Substitutions in a minibinder designed against pyridoxine 5'-phosphate synthase

The target was a bacterial pyridoxine 5'-phosphate synthase, with the sequence MIELGVNIDHVATIRQARRTYEPDPVWAAVEAHLGGADGITVHLREDRRHIQDDDVRRLRDLTHIKLNLEMAATDEMVGIACGLKPEMAMLVPEGRHEITTEGGLDVVGQEAKLKLAVARLADAGIVTSVFIDAELPQVEAPARIGAKVCEIHTGP

The starting design was a 63-residue minibinder with the sequence SQNERVAEILRYLIASGRVARIQLYYATGPDNVIRLHIYYDDGSSKVLEVDENAEVRLIEESR

Here is the predicted structure of the unmutated complex.
Amino acid sequence: MIELGVNIDHVATIRQARRTYEPDPVWAAVEAHLGGADGITVHLREDRRHIQDDDVRRLRDLTHIKLNLEMAATDEMVGIACGLKPEMAMLVPEGRHEITTEGGLDVVGQEAKLKLAVARLADAGIVTSVFIDAELPQVEAPARIGAKVCEIHTGP
Amino acid sequence: SQNERVAEILRYLIASGRVARIQLYYATGPDNVIRLHIYYDDGSSKVLEVDENAEVRLIEESR
């Protein structure tokens, strides 16, 4: 059973907006874990809008908390994930060419690219999930690319 | 089909307005079922399985 993780992206958002060292996402992760969280979710964006590379490195190196890394399926991010070895990587859209009109990752439109990314992540022992719409074509596609888990976009 | 039934269930759940989170697990168990973990806004949850014959089973329910 995959347990629920606490997302701490907003802690990094505040730190980046204040241009300071605090609040520290790693400290927030430790506090969440002590409070009962089974894992931590962070999104390392290509543009590093909030979570930074050093945040995820410290989170991995300094704690044994289970880590779910949300990321784009790019060569850069797959490489980072393979070195970091989170327990799970969730492929999410970051650019308009990666997103459906409903807001999920367009798996059907990127099937070949995603299959390669998922294979690299799987070879590194990382469980891969995708964030998708509840549309039949998108529901069918994750098995073809080797993803084991999906999160369903429930918006708008 | 299995995927059609899953998509049907997902649309029903989303339309209810009561669901906070849905996760799917593919290729679960010896029968290659798709498992749905459904978390409702009120804190309750359900686990459903949809088999290769598109038959639905309630596996677990909390609350």

All structures and changes in binding described here were computed, not measured.

The first mutant, R11→K in the binder's first helix, left predicted binding unchanged. Lysine kept the salt bridge that arginine had made with target E135 and added packing against that residue and A134. Either basic side chain appeared to serve, and the starting design remained the running best.

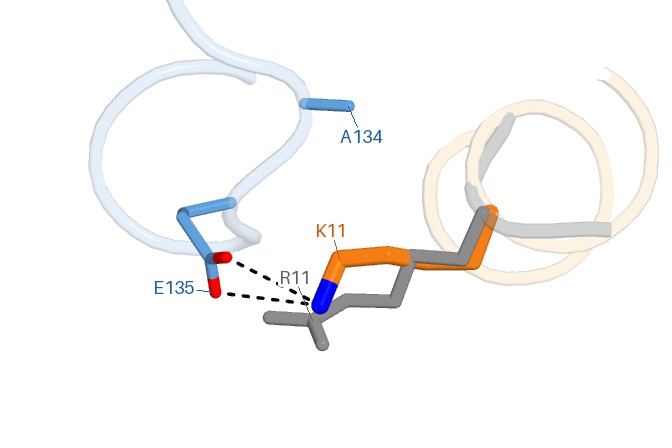
R11→K beside target A134 and E135, with the old side chain in gray, the new one in orange and target residues in blue. In every panel, a dashed line is a polar contact in that particular model; the text counts only contacts that most of the models share.

Y26→S, in the binder's first strand, was predicted to be harmful. The tyrosine had lain against target P142 and C150 and hydrogen-bonded to the backbone of V139. Serine kept the backbone pairing with target K148 and found a hydrogen bond to the A147 backbone, but gave up the ring's contacts, while binder L24 lost its packing on target I152. A small polar group probably could not replace that buried surface.

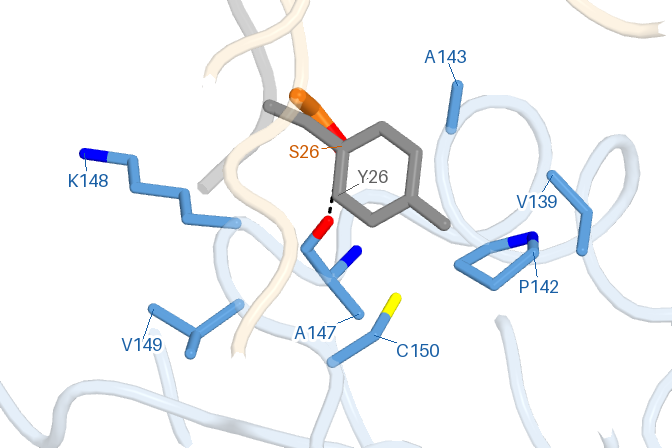
Y26→S with target V139, P142, A147, K148 and C150.

The helix substitution E4→T was predicted to be harmless. Glutamate had rested against target L136, which the shorter threonine hardly reached, so this contact seemed to contribute little. The substitution was not retained.

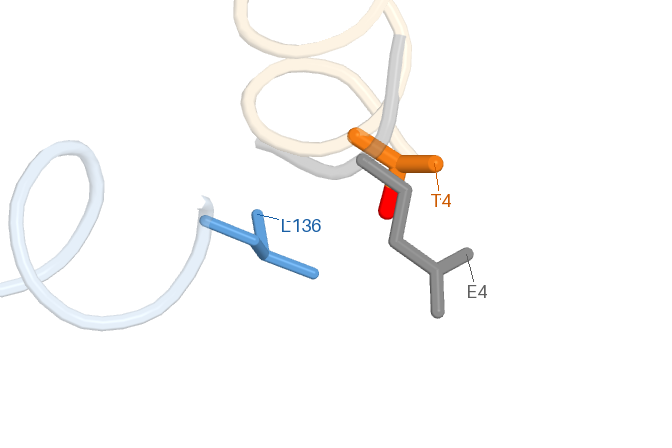
E4→T next to target L136.

The double mutant I22→T + L24→F was predicted to bind more weakly. Both strand positions kept their backbone hydrogen bonds, to target I152 and C150 respectively. Threonine, however, lost isoleucine's packing on I152, and binder R21 no longer packed against target E151. Phenylalanine preserved leucine's contacts and also reached target I132. Lost hydrophobic contact or crowding by the ring could each have been responsible.

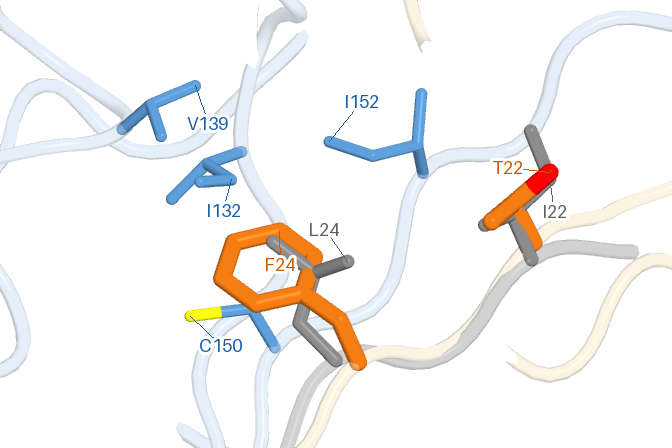
I22→T + L24→F among target I132, V139, C150 and I152.

With A7→V, predicted binding was improved. Alanine had touched only target L136, whereas valine extended from the binder helix to both L136 and V139, plausibly filling that nonpolar patch better. Binder V6 lost its own contact with V139, and binder H37 gained a hydrogen bond to the backbone of target M1. This mutant became the running best.

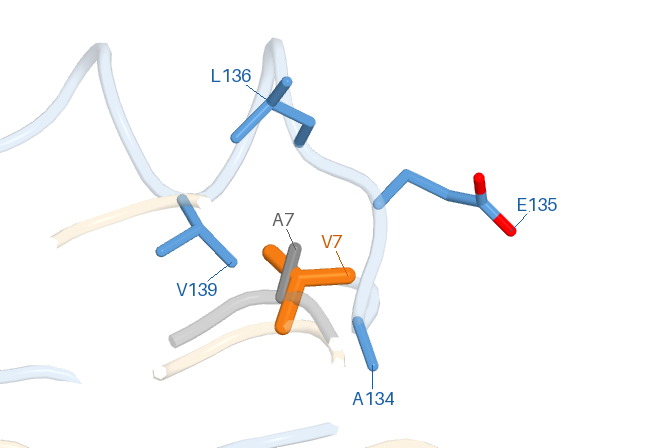
A7→V facing target L136 and V139.

I22→K was expected to hurt. Isoleucine had both packed against target I152 and paired with its backbone, but lysine only grazed target E151 and T154. The strand pairing shifted, with binder L24 now bonded to I152 instead of C150 and binder Y26 bonded to C150. The salt bridge from binder R21 to target E151 also disappeared. A branched hydrophobic residue at position 22 therefore seemed to help hold the strand in register.

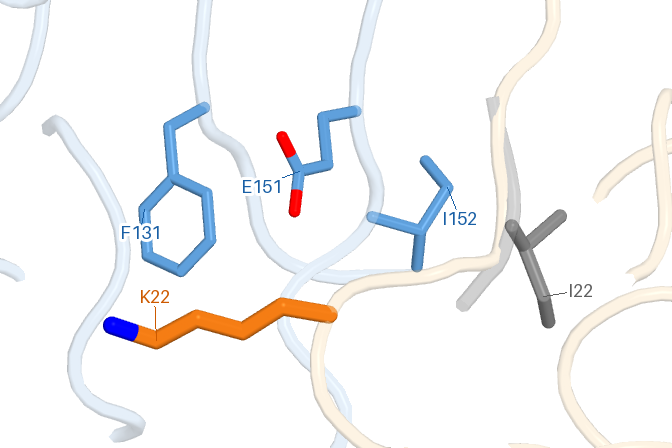
I22→K near target F131, E151 and I152, with the old binder laid onto the new pose.

L24→W was predicted to be severely damaging. Tryptophan kept leucine's backbone pairing with target C150 and its packing on C150 and I152, and additionally touched I132 and V139. Elsewhere, binder H37 lost hold of target M1. The local contacts did not explain so large a penalty, although this result and the earlier phenylalanine mutant were both consistent with a space too tight for an aromatic ring.

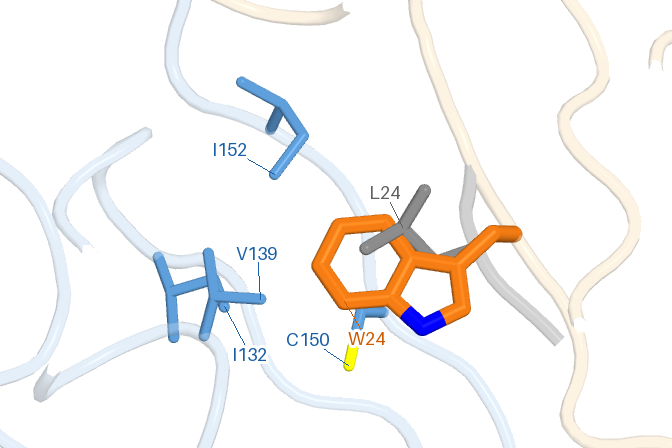
L24→W among target I132, V139, C150 and I152.

Predicted binding was reduced by I14→H, further along the binder helix. Isoleucine had packed against target T154, and histidine contacted P156 instead. Binder H37 also lost its hydrogen bond to target M1, and binder Y39 its packing on target I2. The more polar, flat ring may have suited the surface at T154 less well than an aliphatic side chain.

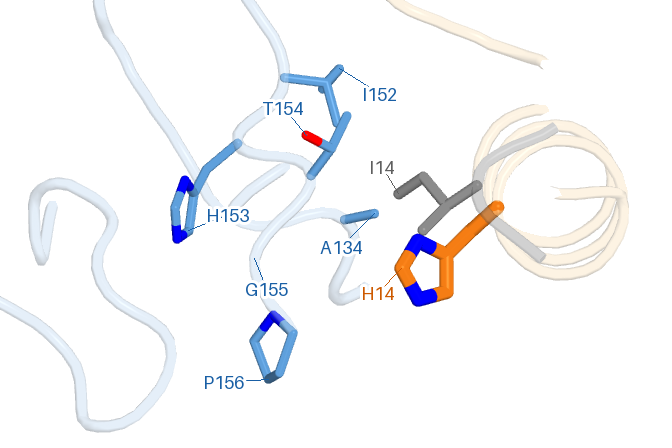
I14→H near target T154 and P156.

N3→Y + R11→K was predicted to be advantageous. Asparagine had touched only target E140, while tyrosine covered V139 as well, extending the nonpolar contact made by binder V7. Lysine maintained the salt bridge with target E135, and binder H37 lost its hydrogen bond to target M1. Because R11→K alone had been neutral in the starting design, the tyrosine was the likelier source of the gain. Both substitutions entered the running best.

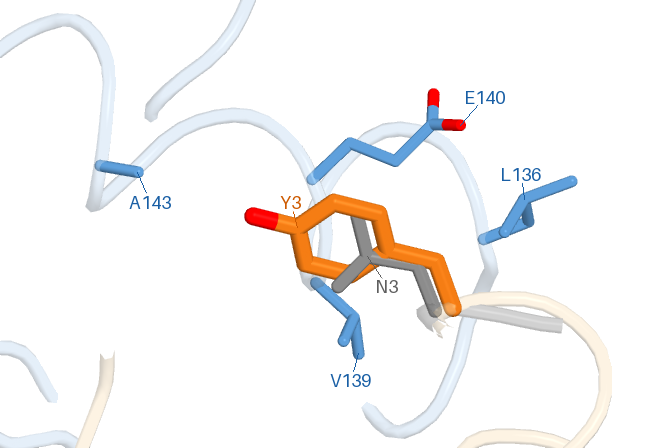
N3→Y beside target L136, V139, E140 and A143.

I22→R + Q23→Y was predicted to be harmful. Arginine lost both the packing and the backbone pairing with target I152. Tyrosine packed against target L4 and E151, where glutamine had made only marginal contact, but binder Y26 lost its backbone bond to target K148. The disturbed pairing recalled the lysine mutant at position 22, though the effect of the tyrosine could not be separated.

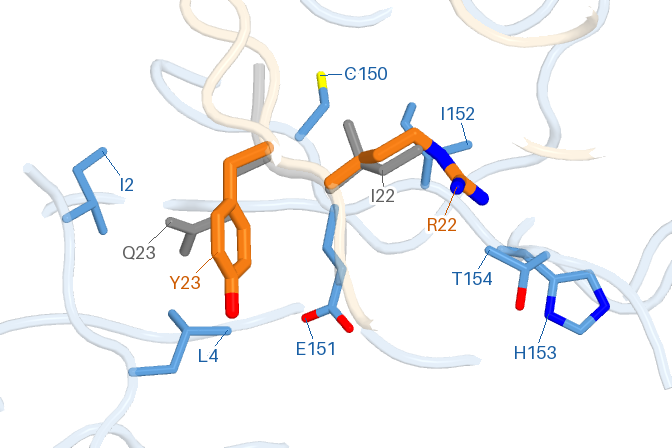
I22→R + Q23→Y with target L4, E151, I152 and T154.

The mutant R21→Y + Y25→V + S45→P + S62→T was predicted to bind more weakly. Y21 lay against target L4, giving up arginine's salt bridge and packing with E151, although binder Q23 now hydrogen-bonded to that glutamate. V25 lacked tyrosine's packing on target V149. Proline removed a faint contact with target I2, and position 62 had no stable target contact in either form. The losses along the first strand offered a plausible explanation, but no substitution was isolated.

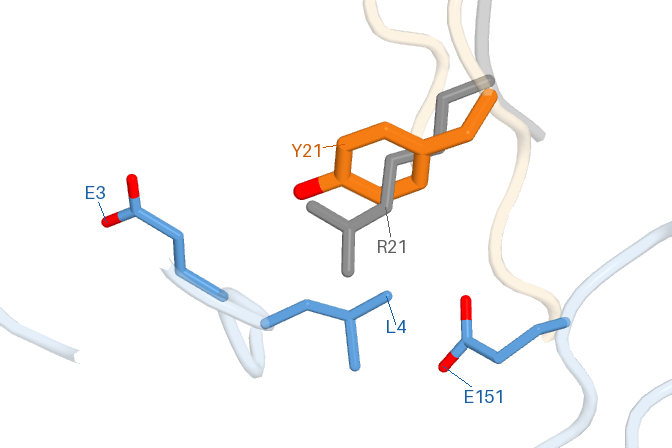
R21→Y near target E3, L4 and E151.

Q2→M + A27→I + S45→T + E52→D was expected to help. Binder positions 2, 27 and 52 had no lasting contact with the target before or after. In the third strand, threonine packed against target I2, which serine had scarcely reached. Binder H37 and V47 also gained packing on I2, and binder Y39 hydrogen-bonded to the backbone of target E3. A closer fit to the target's N-terminus may have underlain the gain, which belonged to the set as a whole. All four were carried into the running best.

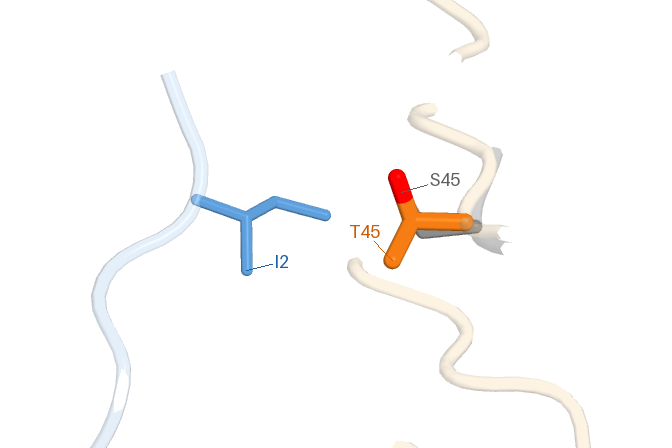
S45→T next to target I2.

The charge reversal K11→E was predicted to be tolerated. The salt bridge with target E135 was lost, and glutamate merely brushed A134. Since arginine, lysine and glutamate performed similarly, this ion pair probably added little, as is common when charges remain exposed to water. The running best kept its lysine.

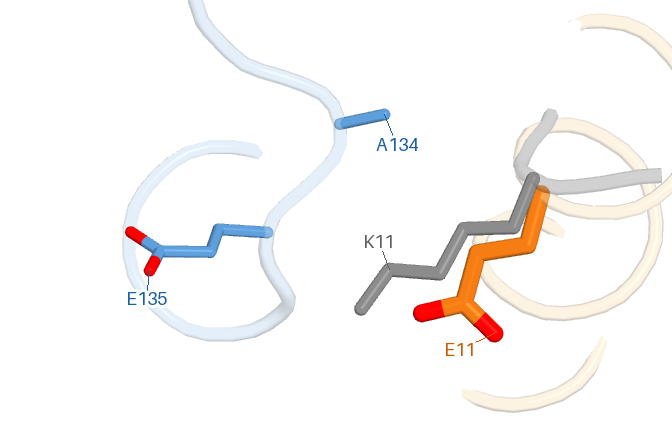
K11→E beside target A134 and E135.

With V7→M + R21→N + I22→N + E60→Y, predicted binding was sharply reduced. Methionine added target A134 and E135 to valine's contacts, but neighbouring binder residues let go: E4 of L136, L10 of A134 and K11 of E135. N21 lost the salt bridge with target E151, and N22 abandoned I152 for packing on target F131 and hydrogen bonds with T154. Y60 packed on target M1 in place of glutamate's hydrogen bond to its backbone. Both the helix and the strand were disturbed, so the penalty could not be assigned to one substitution.

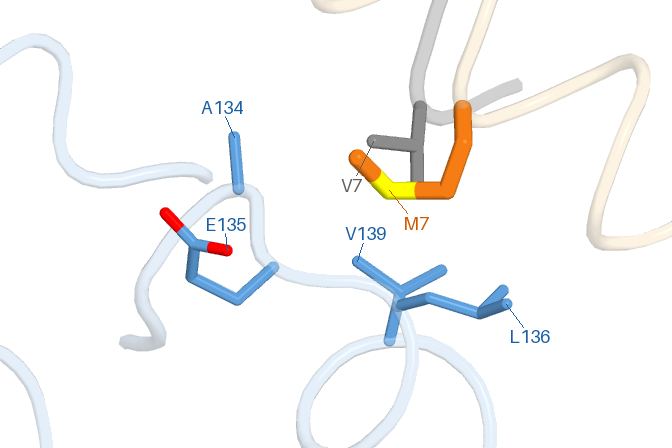
V7→M facing target A134, E135, L136 and V139.

Y39→W, in the binder's second strand, left predicted binding about the same. Tryptophan still packed on target I2 but lost tyrosine's hydrogen bond to the E3 backbone, while binder Q23 gained one to target E151. Either ring seemed adequate for covering I2, and the tyrosine stayed.

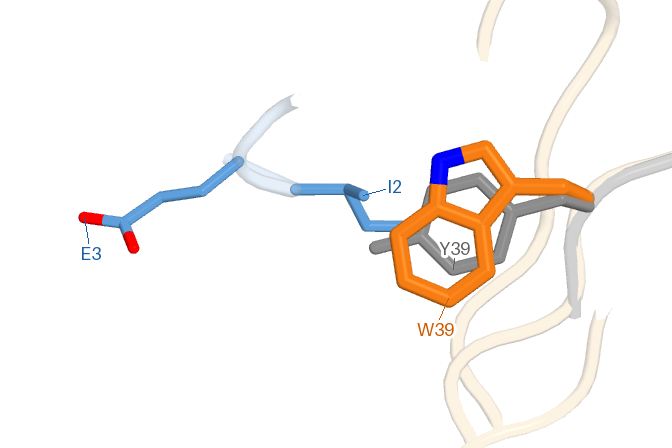
Y39→W with target I2 and E3.

V47→Y, in the third strand, was predicted to be damaging. Valine had packed against target I2, whereas tyrosine made no stable target contact. Binder H37 and Y39 also lost I2, along with the hydrogen bond from Y39 to target E3. The bulkier residue probably disrupted the cluster around I2, and new contacts from binder Y25 to target M1 and Y26 to A143 did not compensate.

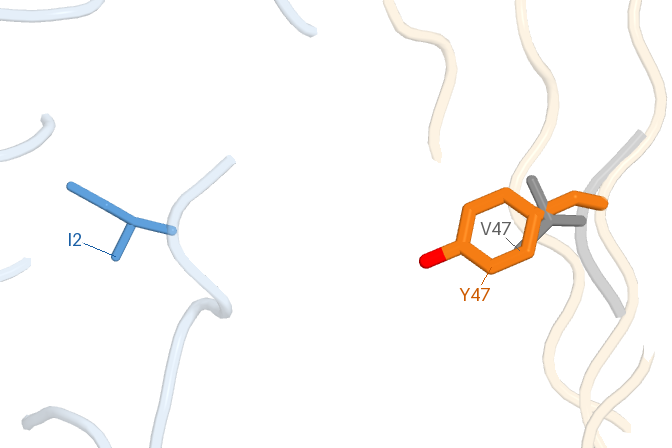
V47→Y near target I2.

The best design overall carried Q2→M + N3→Y + A7→V + R11→K + A27→I + S45→T + E52→D. It was predicted to bind far more tightly than the starting design, with a confidently modelled interface, and had the sequence SMYERVVEILKYLIASGRVARIQLYYITGPDNVIRLHIYYDDGSTKVLEVDDNAEVRLIEESR

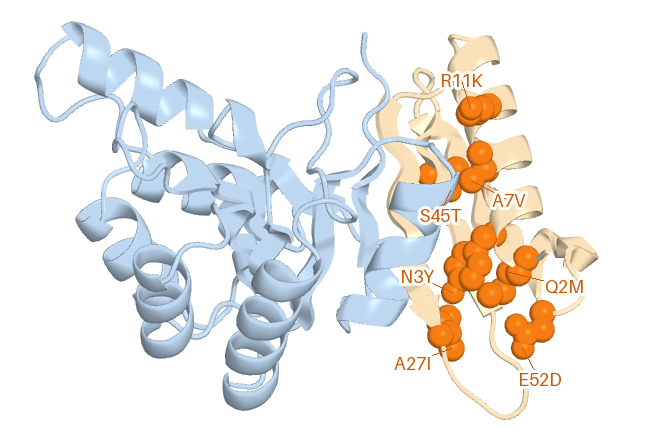
The final complex, with the target in pale blue, the binder in pale orange and side chains that differ from the start as orange spheres.

Taken together, the predictions favored a binder strand paired with target K148, C150 and I152, carrying a branched hydrophobe at position 22, leucine at 24 and tyrosine at 26. Binder R21 against target E151 and Y25 against V149 were replaced only in combination, so their importance was less certain. On the helix, the predictions favored valine at 7 and probably tyrosine at 3 to cover target L136, V139 and E140, with isoleucine at 14 against T154. Target I2 was best accommodated by binder H37, an aromatic residue at 39 and the compact T45 and V47. Positions 4 and 11 tolerated the changes tried. The choices to avoid were polar or charged residues at 22, serine at 26, histidine at 14 and large rings at 24 or 47.